# Shaping a nanobody against the ribonuclease P protein

The target is the protein component of ribonuclease P from Nitrosomonas, part of the enzyme that trims precursor transfer RNAs. The binding site spans a helix, neighboring strands and loops rich in lysine and arginine.

Target sequence: MFFIFRFAEIQSLPKNCRLHKASEFSAIINSKCQISGDLLQIYTKPNGLGYARLGLIVSKKFERHATRRNRIKRILRETFRRKRGRDKIKEMDWLIRLRRPMIKSESKGLVTEMQLIMLELSDVTINN

Starting nanobody: QVQLVESGGGLVQAGGSLRLSCAASRSLSSGYDMGWYRQAPGKQRELVADILSINDIYYADSVKGRFTIARDNAKNTAYLQMNSLKPEDTAVYYCNAYDIINDDADLWGQGTQVTVSS

Modelled complex:
Amino acid sequence: MFFIFRFAEIQSLPKNCRLHKASEFSAIINSKCQISGDLLQIYTKPNGLGYARLGLIVSKKFERHATRRNRIKRILRETFRRKRGRDKIKEMDWLIRLRRPMIKSESKGLVTEMQLIMLELSDVTINN
Amino acid sequence: QVQLVESGGGLVQAGGSLRLSCAASRSLSSGYDMGWYRQAPGKQRELVADILSINDIYYADSVKGRFTIARDNAKNTAYLQMNSLKPEDTAVYYCNAYDIINDDADLWGQGTQVTVSS
């Protein structure tokens, strides 16, 4: 039995779709539109730009090794990029933060949790 | 320069409670978390609890259900309520504030001794 496996083209998230300034991060952290998952805290805030932007926080406090932090960030960016390309992300600022230490076996949970939380937050922000 | 001042440590019997306070000398931006680490003799310093906001809190497994962290931004102060204390909780407790946005500047308190007798 063979699995047919297709690799999606690897693309980075465009720079204009990333949060850059400390003031932008601070503003979104104060947002009421947020949900805690097991691994992730996700915040969202209207931006008026007509497209979605992403900020990521993976603190040294929860993951000491830079290579592991970069891998987590890459998983989250790729998940966001794929969802954005399918026209499934509300045109908001999004901040995704690792909220606790995680072990390697939990990496698959990041994608599932991110997708579920972002869907729920999209439903709330649509209604107001 | 922002300073963190800890208080509330001391000696308590097993099963007892203590409340630690950590006051920042000036207001910290919303991009700073506050929390506690502890270090027992001969052991590495470990993260005990961390708070960014009421909805963004972390507890180490060893203290879940017994310790509660809270933050009063108007007073620039974080609190650690420690209940059902065990001898294993004996350590120097250090307050920490960390800039999560820049992932850089750590602020540390002087440490306060907590001793739990059996």

Residues are numbered sequentially along each chain, not by an antibody scheme. Target residues are labeled as such, and all others belong to the nanobody. Every structure and outcome here is computed, with no experimental support. Each variant is built on and compared with the parent sequence, meaning the best design so far.

## CDR2 and CDR3 along the strands and loops

The short version for Y58E in CDR2 with Y98D in CDR3: much worse predicted binding. In the parent, Y58 rests against target F62, R100 and P101, and Y98 against target K61. The variant has no reliable modelled placement, which suggests that adding acids near basic residues does not make up for removing both rings.

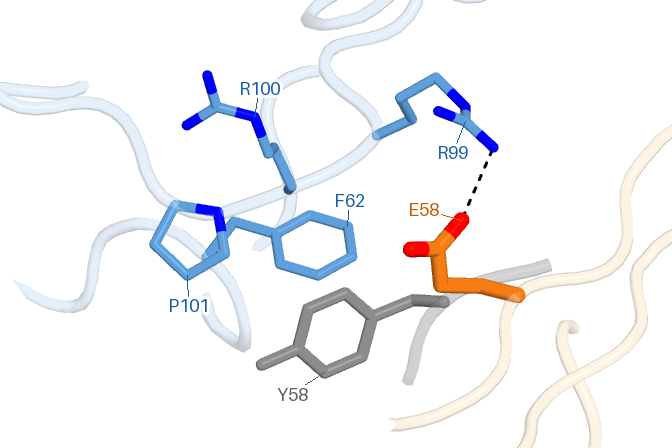
Y58E near target F62, R100 and P101, with the old side chain gray, the new one orange and target residues blue. These views use one predicted model apiece and draw its polar contacts as dashes; the discussion ignores those that don't recur across predictions.

S53N in CDR2 with D106S in CDR3 is predicted to make the nanobody a tighter binder. S53 only grazes target Q34 and Y43, whereas the longer asparagine hydrogen-bonds to that tyrosine. Position 106 has no lasting contact either way. Elsewhere, D103 gains packing against target S59, and N96 loses its hydrogen bond to target K61. The new bond may help, but neither mutation is tested alone. Both enter the parent sequence.

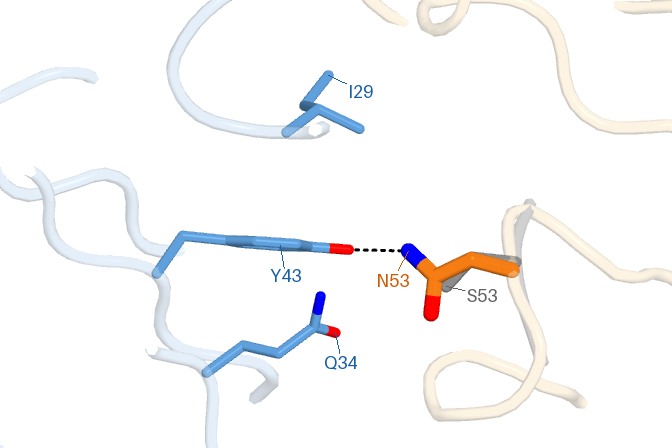
S53N beside target I29, Q34 and Y43.

Following N55T in CDR2 and D103Y in CDR3, the complex shows severely impaired predicted binding. The parent's N55 lies against target Q34 and bonds through its backbone to target Q41. D103 sits against target S59 and K60, hydrogen-bonding to the lysine's backbone. No convincing arrangement emerges for the variant, possibly because a bulky ring cannot reproduce the aspartate's polar fit.

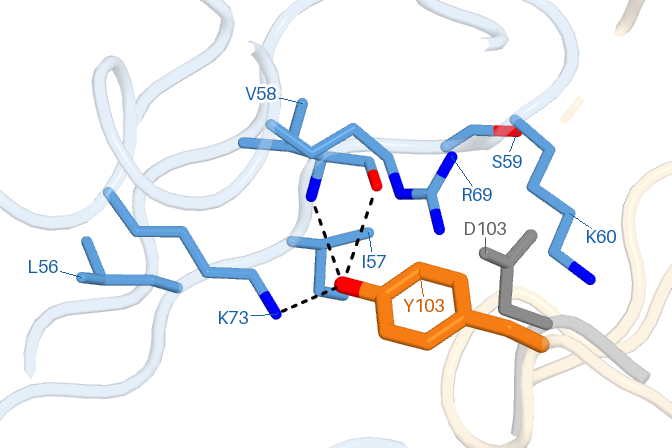
D103Y among target I57, V58, S59 and K60.

For D56N with Y58V, both in CDR2, binding is expected to be much worse. D56 normally touches target Q41, hydrogen-bonds to target Y43 and forms a salt bridge with target R97. Asparagine keeps the shape but removes the charge, while valine removes the ring beside target F62. The variant cannot be placed with confidence, so blaming the lost charge remains an inference.

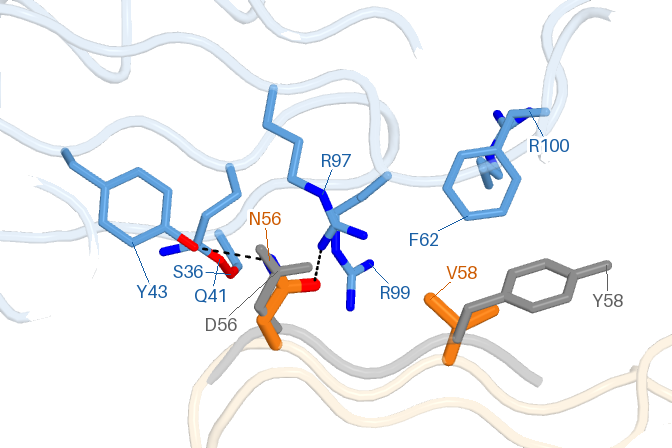
D56N and Y58V near target Q41, Y43, F62 and R97.

N53G with N55L in CDR2 is predicted to make the binder neither tighter nor looser. Glycine gives up the hydrogen bond to target Y43. Leucine still lies against target Q34, and the backbone bond to target Q41 passes from position 55 to L52. The loop appears able to rearrange and absorb these changes. The parent sequence stays.

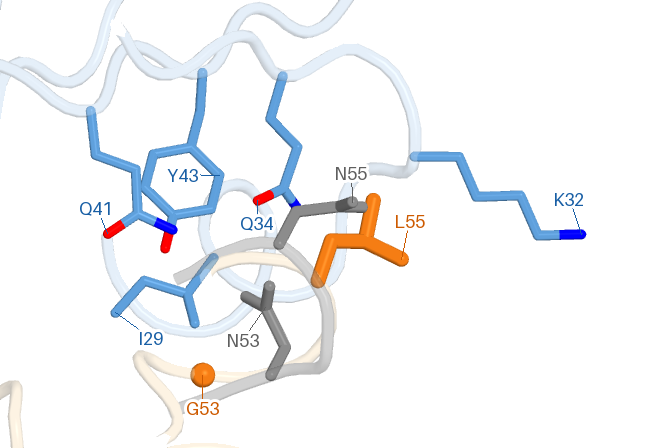
N53G and N55L near target Q34, Q41 and Y43.

## Around target K61, R97 and Y43

Following D33K in CDR1 and D50M in CDR2, predicted binding falls sharply. Both aspartates form salt bridges with target K61, and D33 also pairs with target R97. The variant finds no dependable binding geometry, plausibly because it removes both acids and sets a positive charge against a positive patch.

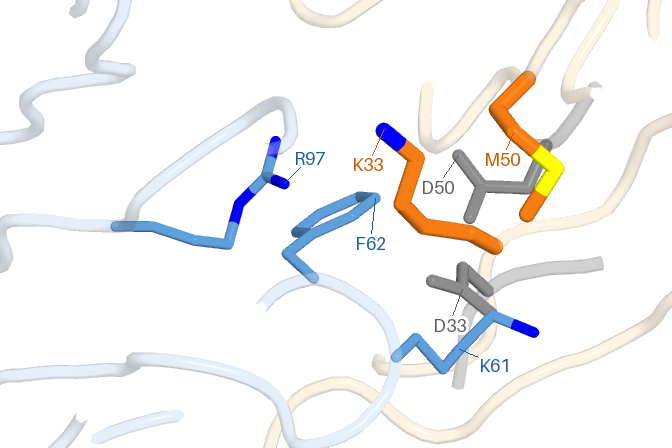
D33K and D50M facing target K61, F62 and R97.

The short version for D56E in CDR2 with I100Y in CDR3: predicted binding is far weaker. The parent's D56 pairs with target R97, while I100 packs against that arginine and target I57. Both replacements are larger and may crowd this shared spot, though there is no trustworthy model of the complex to show it.

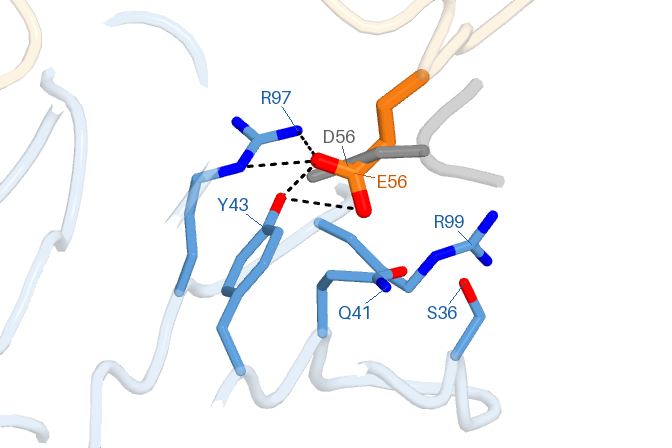
D56E near target Q41, Y43, R97 and R99.

N53F with Y58V in CDR2 is expected to leave the binder about as tight as its parent. F53 packs against target I29 and makes backbone bonds to target Q41 and Y43, while V58 loses the tyrosine's packing and only skims target R99. I54 and D56 gain contacts, but the nanobody's I57 loses its bond to target R99, and D103 loses part of its hold on target K60. Gains and losses may cancel, and neither mutation is kept.

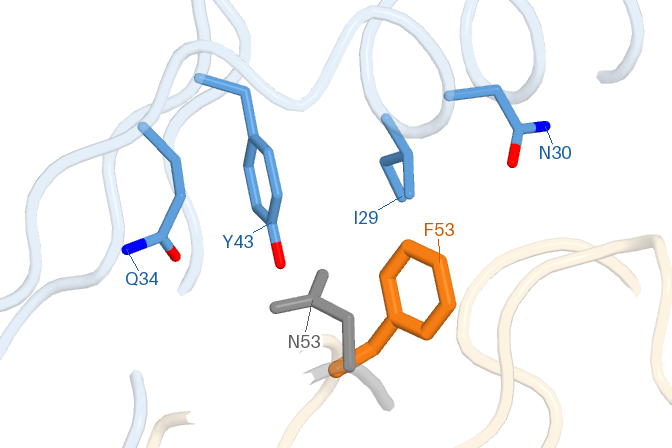
N53F beside target I29, N30, Q34 and Y43.

## The helix and the neighboring strands

Following Y32F in CDR1 and I57L in CDR2, the complex shows improved predicted binding. Position 32 has no steady contact before or after, and position 57 keeps its backbone bond to target R99. N53 gains a bond to the backbone of target I29, while I101 loses its packing on that residue. These contacts do not clearly explain the gain. Both mutations join the parent sequence, in which D56 now pairs with target R99.

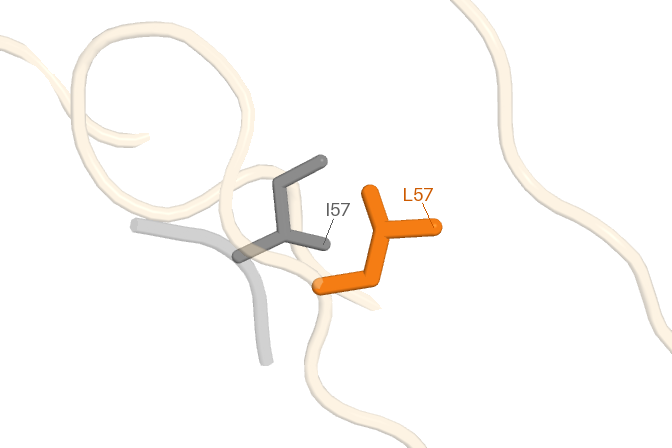
I57L, with no target residue close enough to draw.

For S30Q in CDR1 with D56S in CDR2, the outcome is much worse predicted binding. Glutamine still touches target N30 but loses the serine's hydrogen bond to it. S56 gives up a hydrogen bond to target S36, packing against target Q41 and the salt bridge to target R99. Both positions seem to need a polar group at a suitable distance.

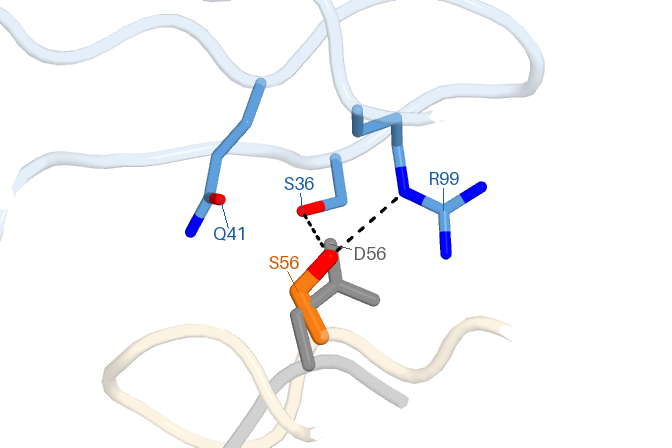
D56S near target S36, Q41 and R99.

L52Y in CDR2 with I101P in CDR3 is predicted to make a far looser binder. In the parent, L52 nestles against target F62 and R99, and I101 covers target A22, F25 and S26 on the helix. The variant's placement is uncertain. Tyrosine may be too large, or proline may distort CDR3.

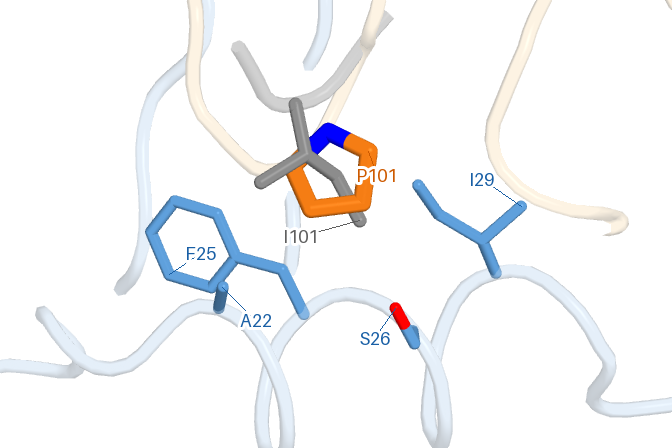
I101P beside target A22, F25, S26 and I29.

Following I54P and Y58V in CDR2, predicted binding is essentially unchanged. Where I54 only brushes target Q34, proline packs against target Q34 and Y43, and N53 trades its bond to target I29 for backbone bonds to target Q41 and Y43. Valine again loses the ring's packing, and L57 releases target R99. Closer contact with the strands may offset these losses. The parent sequence is retained.

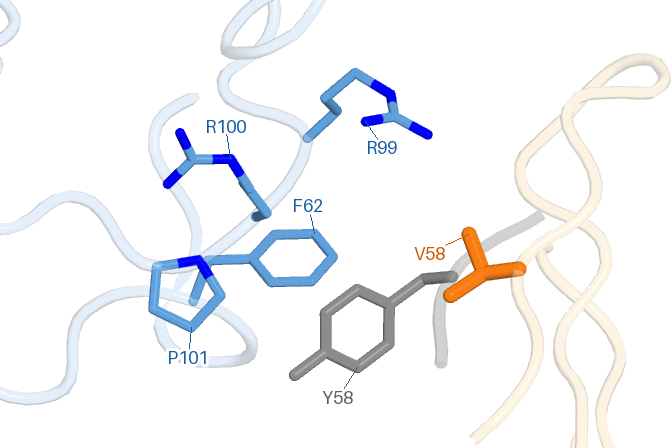
Y58V near target F62, R99, R100 and P101.

## CDR3 between the helix and the lysine loop

The short version for S30T in CDR1 with D103F in CDR3: much worse predicted binding. Threonine preserves the hydrogen bond to target N30. Phenylalanine, however, leaves target S59 and K60 to lie against target I57. Losing the aspartate's bond to the loop backbone is the more plausible cause, although the pair does not isolate it.

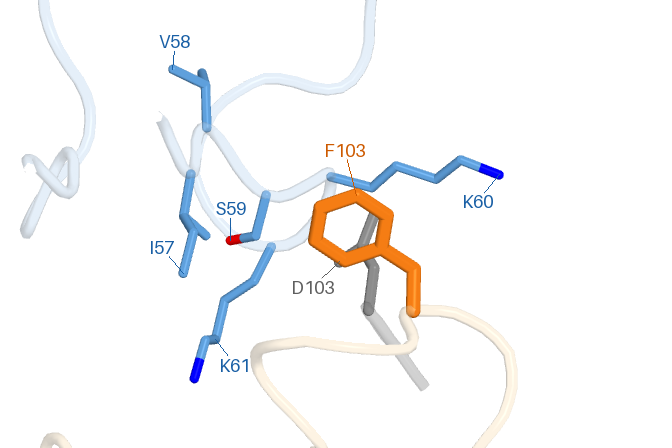
D103F near target I57, S59, K60 and K61.

L57Y in CDR2 with D103Y in CDR3 is expected to make the nanobody a looser binder. Y57 keeps the backbone bond to target R99. Y103 still leans on target K60 but neither bonds to its backbone nor packs against target S59, again suggesting that this loop prefers a small hydrogen-bond acceptor to a ring.

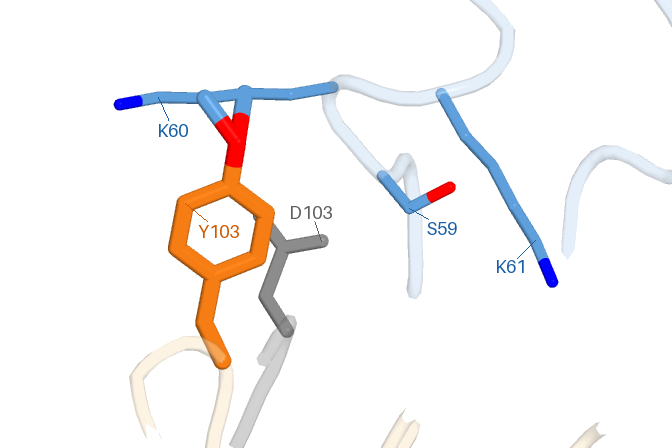
D103Y beside target S59, K60 and K61.

Following D56E in CDR2 and I101M in CDR3, the complex shows greatly impaired predicted binding. Glutamate keeps the charge, yet merely touches target S36, losing the hydrogen bond there and the salt bridge to target R99. Methionine retains target F25 but exchanges target A22 and S26 for I29. Even within a chemical class, length and shape appear to matter.

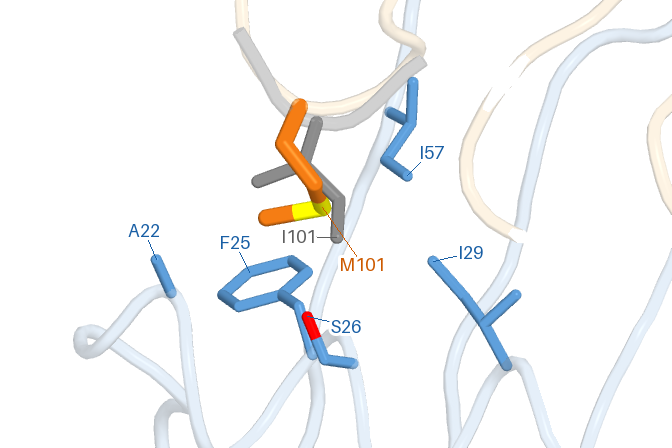
I101M near target A22, F25, S26 and I29.

For D50L in CDR2 with Y98V in CDR3, the predicted result is worse binding. Leucine replaces the salt bridge to target K61 with packing against target K61 and F62. Valine scarcely reaches that lysine, whereas tyrosine covers both it and target S59. Framework L47 also loses contact with target K61, and a new salt bridge from D104 to target K60 apparently cannot compensate.

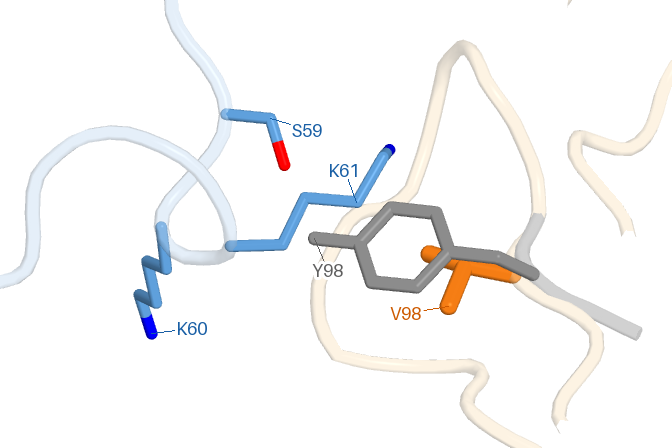
Y98V beside target S59, K60 and K61.

## The whole interface

The best design carries Y32F, S53N, I57L and D106S. It is predicted to bind far better than the starting nanobody, with moderate confidence in the modelled interface.

Final sequence: QVQLVESGGGLVQAGGSLRLSCAASRSLSSGFDMGWYRQAPGKQRELVADILNINDLYYADSVKGRFTIARDNAKNTAYLQMNSLKPEDTAVYYCNAYDIINDDASLWGQGTQVTVSS

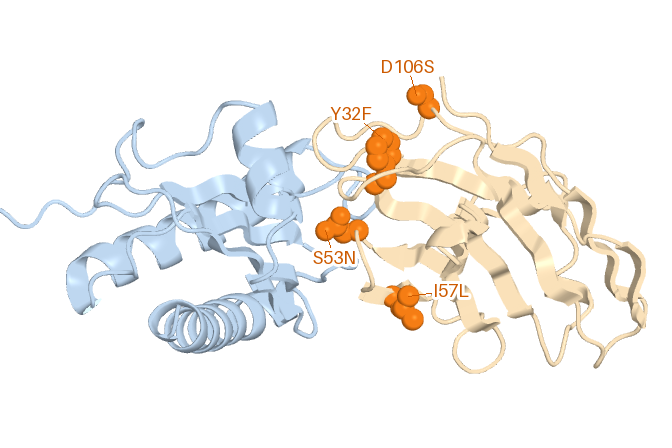
The final complex, with the target pale blue, the nanobody pale orange and the changed side chains as orange spheres.

The predictions favor short acidic side chains against this basic surface: D33 and D50 at target K61, D56 at target S36 and R99, and D103 at the backbone of target K60. They also favor keeping the packing of L52, Y98, I100 and I101, and a small hydrogen-bonding residue at position 30. Because mutations come in pairs, these individual preferences are inferred.

Positions 53 to 55 accept varied chemistry, and valine can replace Y58 when accompanied by new CDR2 contacts. The predictions argue against neutralizing or reversing the interface aspartates, lengthening D56, placing an aromatic ring at position 103, and reshaping I101 where it meets the target helix.